# Nanobody design against the molecular chaperone Tir

Target, the molecular chaperone Tir from Spirochaetota: MNVERIERYLLALAVTYEKVSEDVWIINDPDKGLNQIVLFVDESLLTVRTKVMNYPVTDDKKSLRLFRELLQLNRDLVHGAYAIEDDYIILMDTLELETMDREELQASLDAIGLGLAEHYDRLKQFLPGHEQEA

Starting nanobody: EVQLVESGGGVVQPGGSLRLSCVASRIIVRDRNMAWYRQTPGNQRDWLATILWFGRTDYADSVKGRFTVSRDNAKNTVYLQMNSLRPEDTALYYCRDFRYNYWGQGTLVTVSS

Computed backbone of the complex, before any changes:
């Protein structure tokens, strides 16, 4: 039921995706700015996740600047949030399956796509090989 | 460009085990959604197993409990451990990177008594 409903929403939104298991989808739609967005069902939630960058913490001063930047960017997001998971900076959202409609899924994907497109230039300065001085 | 090289295929008796390897170049497998597929002549490739960049794994019903996907980040390699092999597992096995739709050339597994 929920799996079929999610797939109907993805089709109606005209995003390019591939279903990779019963309850897992990968969106790869460069025209919409959606790169390797993973959707999966987790109990009562649809989880939306994408990796933004690898960031193993090696420099506390640089990391403090990055984490402040991420918190500031979170204020700009209509849906979802940047987060730290292991050595990754991720952009994620969670949607409650019972109440989710197509418009809420669209808003979540739009916010992630916009964030990836508009925030990358600010975040890339923290990648290895960029900004060597603190 | 990106190359995926599968290996570890061979001839094995029913009930046997094999471990397939997929060595990647120009991508880091830790950062990717990767999968294993298999194909018999005249048929489409069948999905078997996926390992997502954050470590979640998923399996087709036909192999669940017998096959395990994993990766070794130090070797930049994705594995498929295949146990309790059956004649119907005879196929050409491929690994795949979902981001750019890259495929390897495949490694042949033959299960015969």
């Amino acid at each position: 039921m929920n799996v079929e409903r999610i797939e109907r929403y993805l089709l109606a939104l005209a995003v390019t995706y591939e279903k990779v298991s019963e309850d897992v989808w990968i969106i790869n739609d460069p025209d919409k700015g959606l790169n390797q967005i993973v959707l999966f069902v987790d109990e009562s939630l649809l989880t939306v996740r994408t990796k933004v960058m690898n960031y193993p913490v090696t420099d506390d001063k640089k990391s403090l600047r990055l984490f402040r930047e991420l918190l500031q960017l979170n204020r700009d997001l209509v849906h979802g949030a940047y987060a730290i998971e292991d050595d990754y900076i991720i952009l994620m959202d969670t949607l409650e399956l019972e109440t989710m409609d197509r418009e809420e899924l669209q808003a979540s994907l739009d916010a992630i796509g916009l964030g990836l497109a508009e925030h990358y230039d600010r975040l890339k300065q923290f990648l290895p090989g960029h900004e060597q001085e603190a | 460009e990106v190359q995926l090289v599968e290996s570890g295929g061979g001839v094995v008796q029913p009930g046997g085990s094999l471990r397939l390897s997929c060595v990647a170049s120009r991508i880091i497998v830790r950062d990717r959604n990767m999968a294993w597929y298999r194909q018999t002549p005249g048929n489409q490739r069948d999905w078997l197993a996926t390992i997502l960049w954050f470590g979640r794994t998923d399996y087709a019903d036909s192999v669940k409990g017998r096959f395990t996907v994993s990766r070794d980040n130090a070797k930049n390699t994705v594995y498929l451990q295949m146990n309790s092999l059956r004649p119907e597992d005879t196929a050409l096995y491929y690994c795949r990177d979902f981001r750019y739709n890259y495929w390897g050339q495949g490694t042949l597994v033959t299960v015969s008594s």

The site lay mostly on the target's strands. Hydrophobic Val20, Val24, Ile26, Val38 and Phe40 were accompanied by acidic Glu18 and Asp23, polar Ser21, Asn28 and Gln36, and a patch formed by Arg49, Lys51, Tyr88 and Ile90.

Numbering is sequential along each chain, not by an antibody scheme. All structures and effects on binding were computed, not measured. Each step tested replacements in the binder against the working design, the best one so far.

## 1. Position 56

In silico, proline in place of Arg56 sharply lowered affinity. This CDR2 arginine had formed a salt bridge with the target's Asp23 and rested on its Phe40. The variant could not be placed reliably. Proline removes the long charged side chain and restricts the backbone, and either could have mattered.

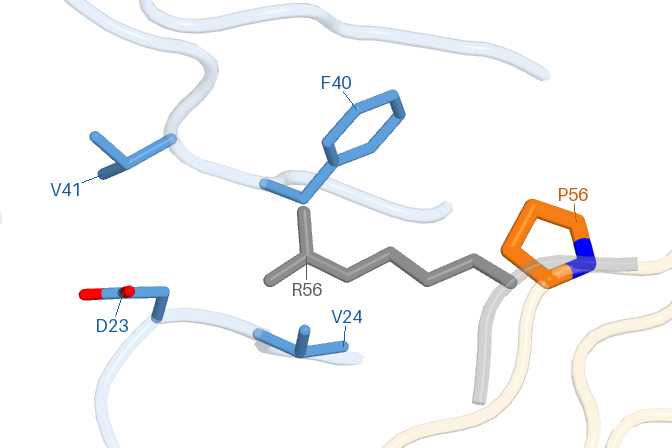
Proline in place of Arg56 near target Asp23 and Phe40, with the old side chain gray, the new one orange and target residues blue. In every panel, a dashed line is a polar contact in that particular model; the text follows the consensus of the predictions, so the two can differ.

## 2. Position 58

Glutamate in place of Asp58 improved predicted binding and entered the working design. The CDR2 aspartate had touched the target's Ser21. Longer by one carbon, glutamate hydrogen-bonded to that serine and reached Val20 and Val24. Reach probably explained the gain, since the like charge of target Asp23 stayed close and binder Arg56 lost its salt bridge.

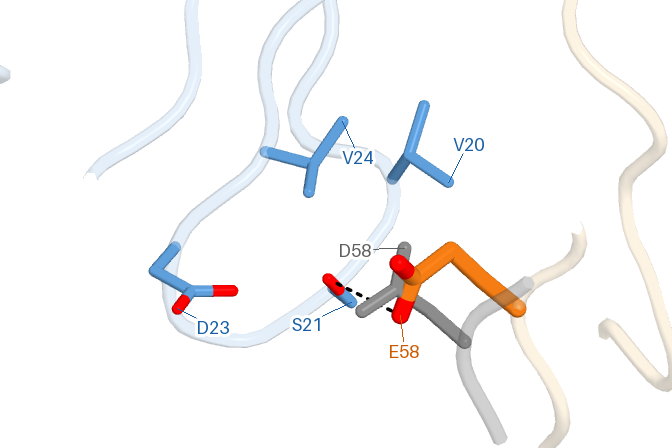
Glutamate in place of Asp58, with target Val20, Ser21, Asp23 and Val24.

## 3. Positions 56, 58 and 98

With asparagine in place of both Arg56 and Glu58, and lysine in place of Phe98, predicted affinity was much lower. No dependable binding arrangement emerged. The original residues had covered the target's Phe40, Val20, Val24 and Ile26, so hydrophobic packing may have suffered in several places.

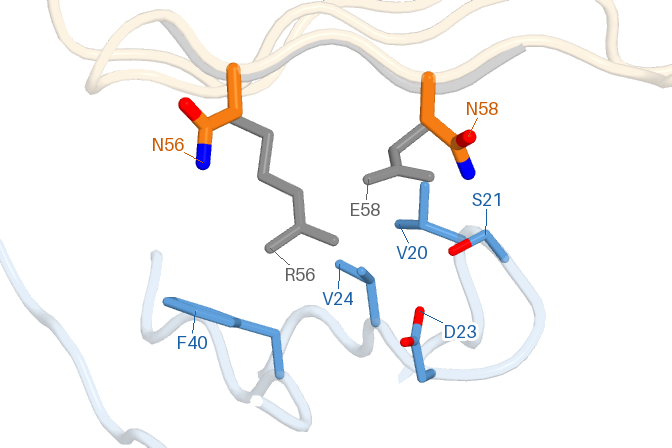
Asparagines in place of Arg56 and Glu58, laid onto the earlier pose near target Ser21, Asp23 and Phe40.

## 4. Position 99

The binder carrying phenylalanine in place of Arg99 roughly matched the working design in predicted binding and was not kept. The CDR3 arginine had lain against the target's Asn28, Asn35 and Gln36, and the ring retained the last two. Positive charge seemed dispensable here.

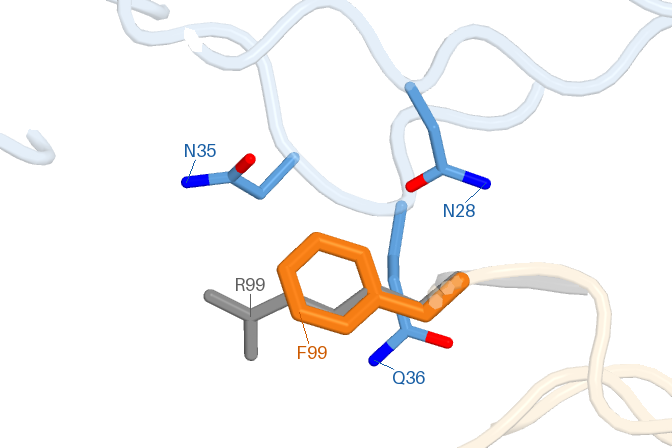
Phenylalanine in place of Arg99, with target Asn28, Asn35 and Gln36.

## 5. Positions 32, 98 and 99

Histidine in place of Arg32, tryptophan in place of Phe98 and leucine in place of Arg99 together lowered computed affinity. Position 32 still only grazed the target's Gln36. Tryptophan added contact with target Val20 and a backbone hydrogen bond to Asn28, while leucine kept only Gln36. These mixed changes singled out no cause.

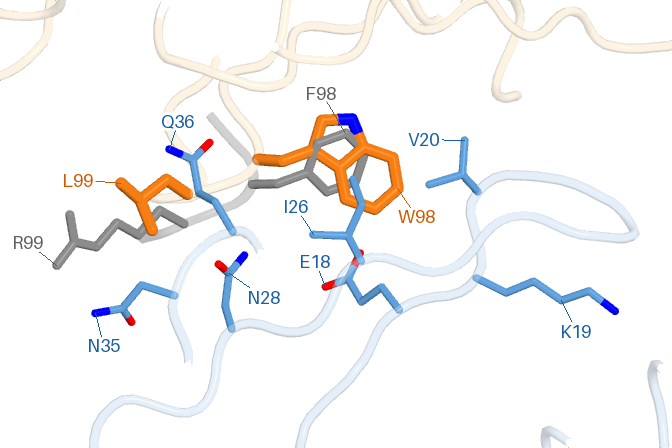
Tryptophan in place of Phe98 and leucine in place of Arg99, near target Val20, Ile26, Asn28 and Gln36.

## 6. Position 54

Tyrosine in place of Phe54 greatly reduced predicted binding. The CDR2 phenylalanine had nestled against the target's Val38, Phe40 and Arg49, and tyrosine lost Phe40. The added hydroxyl may have fitted poorly in this largely nonpolar spot, shifting the ring.

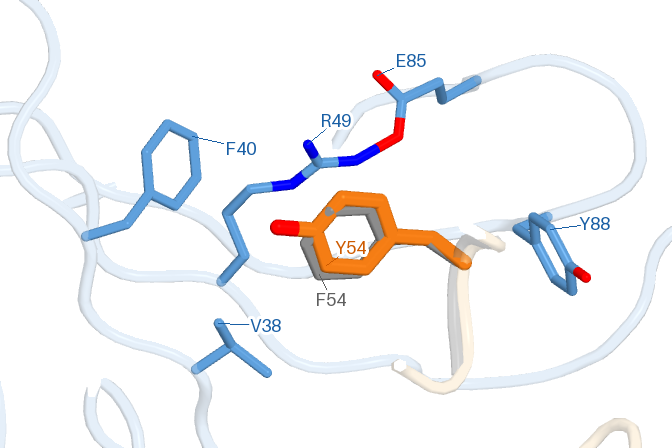
Tyrosine in place of Phe54, with target Val38, Phe40 and Arg49.

## 7. Position 52

Once phenylalanine stood in place of Leu52, modelled affinity was lower. The CDR2 leucine had touched the target's Ile26 and Val38, and the ring added Val20 and Val24. However, binder Glu58 lost Val20 and binder Arg99 lost Asn28, suggesting that the extra bulk displaced useful contacts.

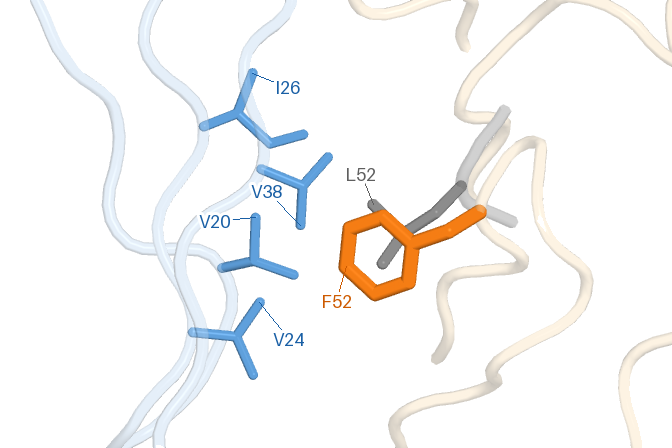
Phenylalanine in place of Leu52, with target Val20, Val24, Ile26 and Val38.

## 8. Positions 30, 32 and 50

A binder with tyrosine in place of Arg30, aspartate in place of Arg32 and phenylalanine in place of Thr50 fell far below the working design in predicted binding. In CDR1, position 30 traded the target's Lys51 and Asn54 for a backbone hydrogen bond to Tyr88, and position 32 stayed marginal. Phe50 met target Val20 as threonine had, but binder Glu58 lost that valine and its hydrogen bond to Ser21, possibly through crowding.

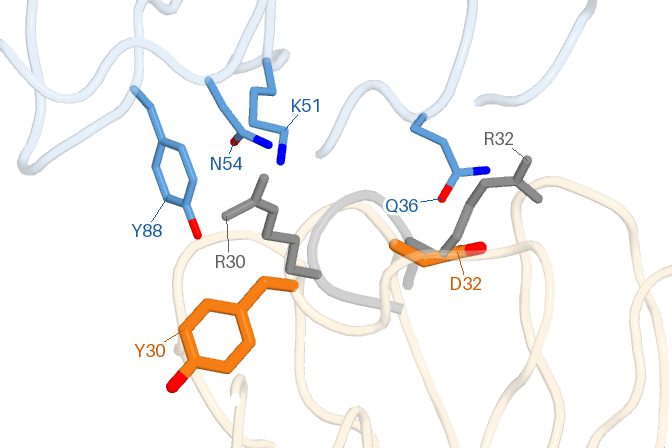
Tyrosine in place of Arg30 and aspartate in place of Arg32, near target Gln36, Lys51, Asn54 and Tyr88.

## 9. Positions 54, 58 and 98

In silico, alanine in place of Phe54, tyrosine in place of Glu58 and tryptophan in place of Phe98 lowered affinity steeply. The complex could not be modelled with confidence. Losing the ring against target Val38 and Phe40 was a plausible cause, though the other replacements may have contributed.

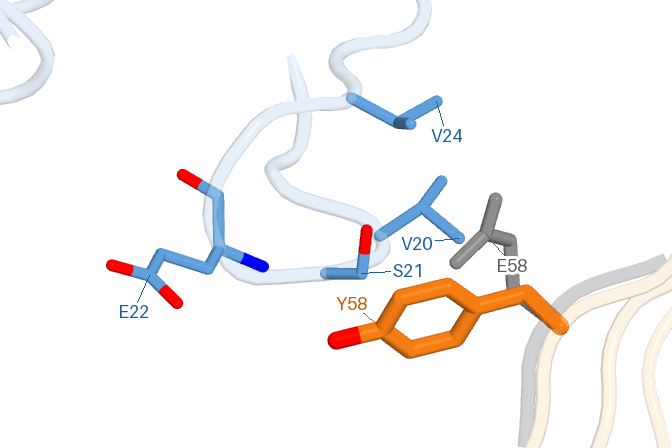
Tyrosine in place of Glu58, laid onto the earlier pose near target Val20, Ser21 and Val24.

## 10. Positions 52, 98 and 99

The effect of phenylalanine in place of Leu52, isoleucine in place of Phe98 and lysine in place of Arg99 was to reduce predicted binding. Phe52 again spread onto the target's Val20 and Val24, while isoleucine lost Glu18 and lysine kept only Gln36. Binder Trp53 also lost two hydrogen bonds. Phe52 had been unfavorable alone, so the CDR3 replacements could not be judged separately.

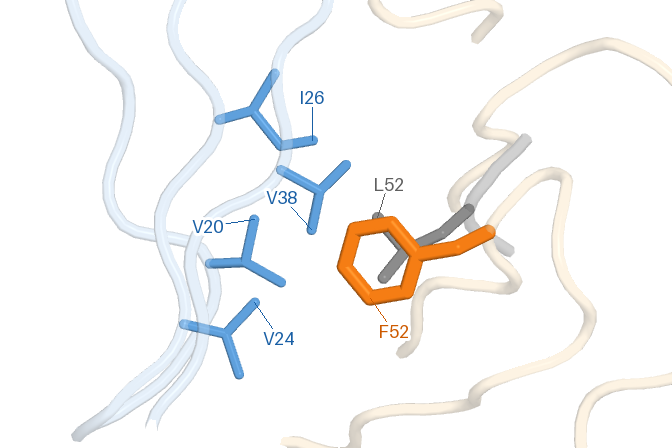
Phenylalanine in place of Leu52, with target Val20, Val24, Ile26 and Val38.

## 11. Position 33

With serine in place of Asn33, computed affinity was lower. Both residues hydrogen-bonded to the target's Gln36 from CDR1, and serine added a backbone bond. The shorter side chain no longer reached target Ile26, which apparently mattered more.

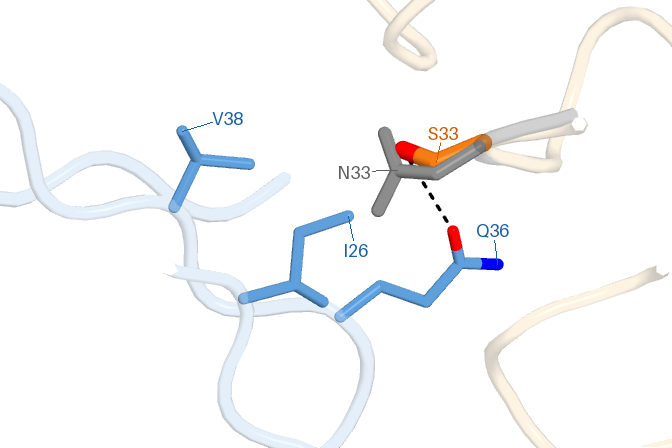
Serine in place of Asn33, with target Ile26, Gln36 and Val38.

## 12. Position 54

The variant with proline in place of Phe54 was predicted to bind far less well than the working design, and no credible complex was found. Proline could hardly cover the target's Val38, Phe40 and Arg49 as the aromatic ring had, and it may also have distorted CDR2.

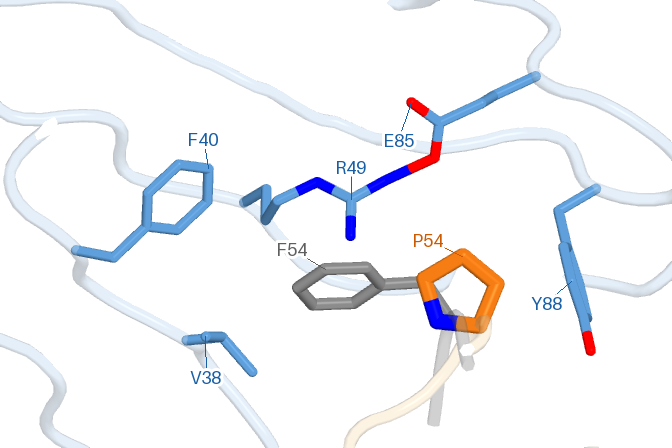
Proline in place of Phe54, with target Val38, Phe40 and Arg49.

## 13. Positions 50, 53 and 99

Alanine in place of Thr50, phenylalanine in place of Trp53 and glycine in place of Arg99 raised computed affinity, and all three entered the working design. Phe53 gave up tryptophan's two hydrogen bonds but kept the target's Arg49, Thr50, Lys51, Tyr88 and Ile90, and added Val38. Ala50 and Gly99 made little contact, while binder Arg56 regained its salt bridge to target Asp23. Smaller side chains may have let the loops settle better, but no single replacement could be credited.

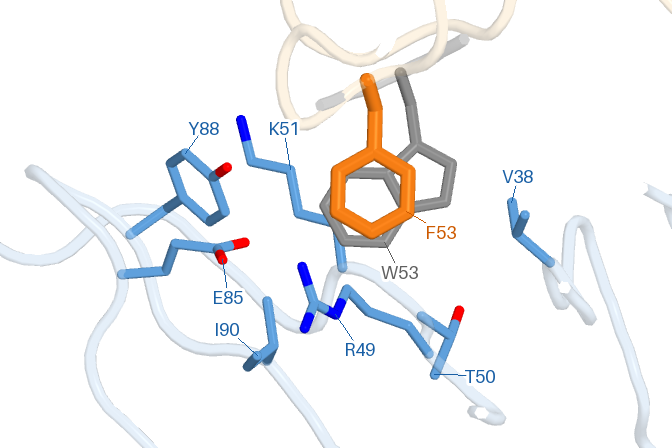
Phenylalanine in place of Trp53, with target Val38, Arg49, Lys51, Tyr88 and Ile90.

## 14. Position 50

Threonine in place of Ala50 did essentially nothing to predicted binding, so alanine stayed. Threonine restored packing against the target's Val20, while binder Phe98 lost a backbone hydrogen bond to Gln36. This reversal suggested that the previous gain came from position 53, position 99 or both.

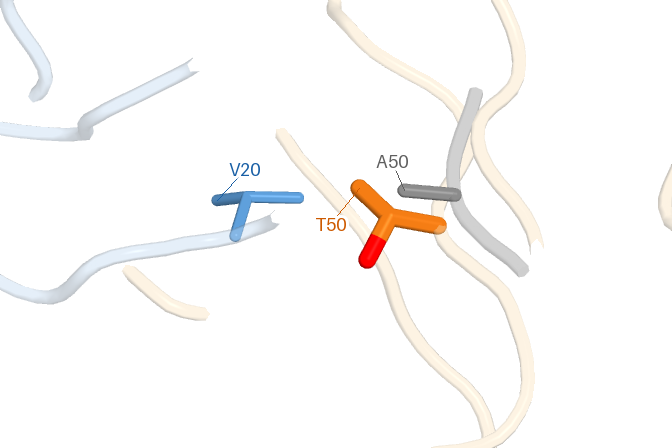
Threonine in place of Ala50, with target Val20.

## 15. Positions 30, 58 and 100

With glycine in place of Arg30, serine in place of Glu58 and glycine in place of Tyr100, predicted affinity fell. Position 30 lost a salt bridge to the target's Asp87 and a hydrogen bond to Asn54. Serine only brushed target Ser21 and Val24, and position 100 let go of Asn35 and Gln36. Any of these losses could have been responsible.

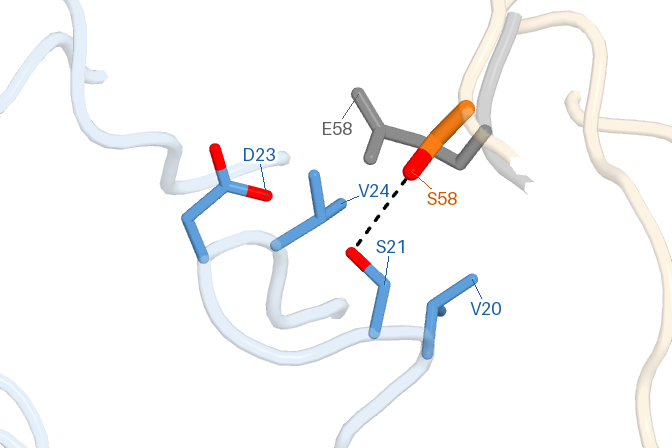
Serine in place of Glu58, with target Val20, Ser21, Asp23 and Val24.

## 16. Position 98

The binder carrying tyrosine in place of Phe98 outperformed the working design in predicted binding and succeeded it. The ring still lay on the target's Glu18, Val20 and Ile26. Its backbone hydrogen bond moved from target Gln36 to Asn28, and binder Asp97 now bonded to Gln36. The hydroxyl had no evident partner, so the benefit may have come from a shift in CDR3.

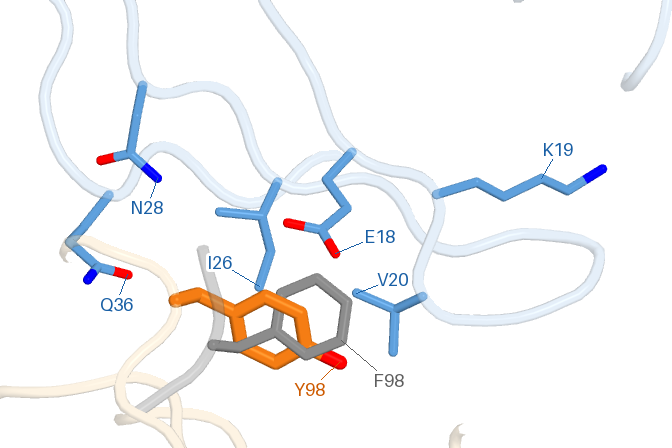
Tyrosine in place of Phe98, with target Glu18, Val20, Ile26, Asn28 and Gln36.

## 17. Position 98

In silico, glutamate in place of Tyr98 lowered affinity drastically, leaving the binder's placement uncertain. It removed the ring from the target's Val20 and Ile26 and would have put a negative charge near its Glu18, both probably unfavorable.

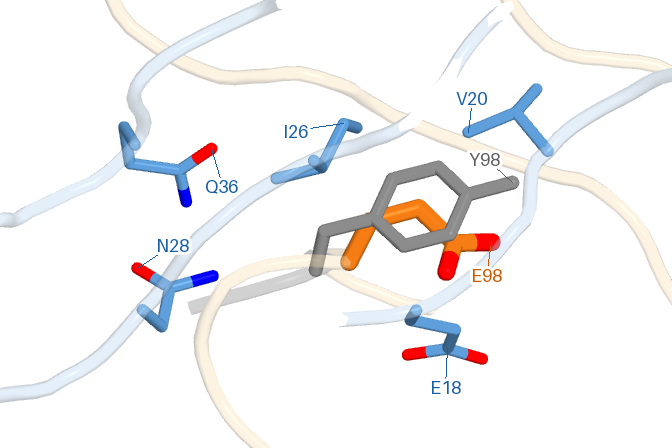
Glutamate in place of Tyr98, laid onto the earlier pose near target Glu18, Val20 and Ile26.

## The resulting design

The best design came from step 16 and carried Ala50, Phe53, Glu58, Tyr98 and Gly99. Its interface was modelled with confidence, and it was predicted to bind far better than the starting nanobody.

Final sequence: EVQLVESGGGVVQPGGSLRLSCVASRIIVRDRNMAWYRQTPGNQRDWLAAILFFGRTEYADSVKGRFTVSRDNAKNTVYLQMNSLRPEDTALYYCRDYGYNYWGQGTLVTVSS

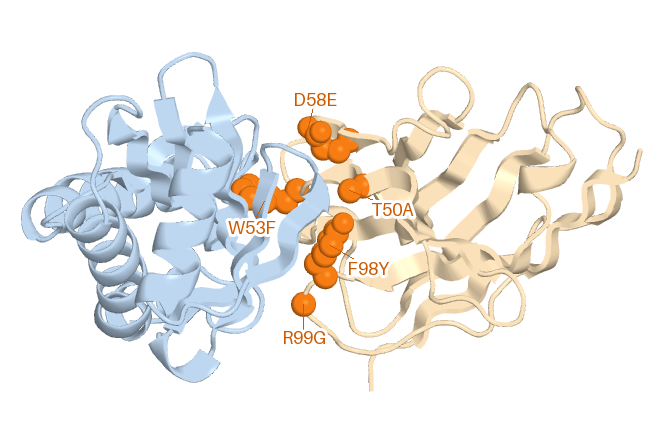
The whole final complex, with the target pale blue, the binder pale orange and side chains that differ from the start as orange spheres.

## What the target wants

The predictions favored three aromatic anchors on the binder: Phe54 against the target's Val38, Phe40 and Arg49; Phe53 against its Lys51, Tyr88 and Ile90 patch; and Tyr98 over its Glu18, Val20 and Ile26. Phe53 was never tested alone.

Around these, the predictions favored reach, with binder Glu58 extending to target Ser21 and Val24, and binder Asn33 to Ile26. In the final model, binder Arg30, Asp31, Arg56 and Arg96 formed salt bridges with target Asp87, Lys51, Asp23 and Glu18 respectively, though their individual worth was not established. Binder position 50 accepted alanine or threonine, and position 99 did not need arginine.

The predictions argued against proline at binder positions 54 and 56, tyrosine at 54, phenylalanine at 52, serine at 33 and glutamate at 98. Additional contacts were no guarantee of better predicted binding, particularly when neighboring residues lost theirs.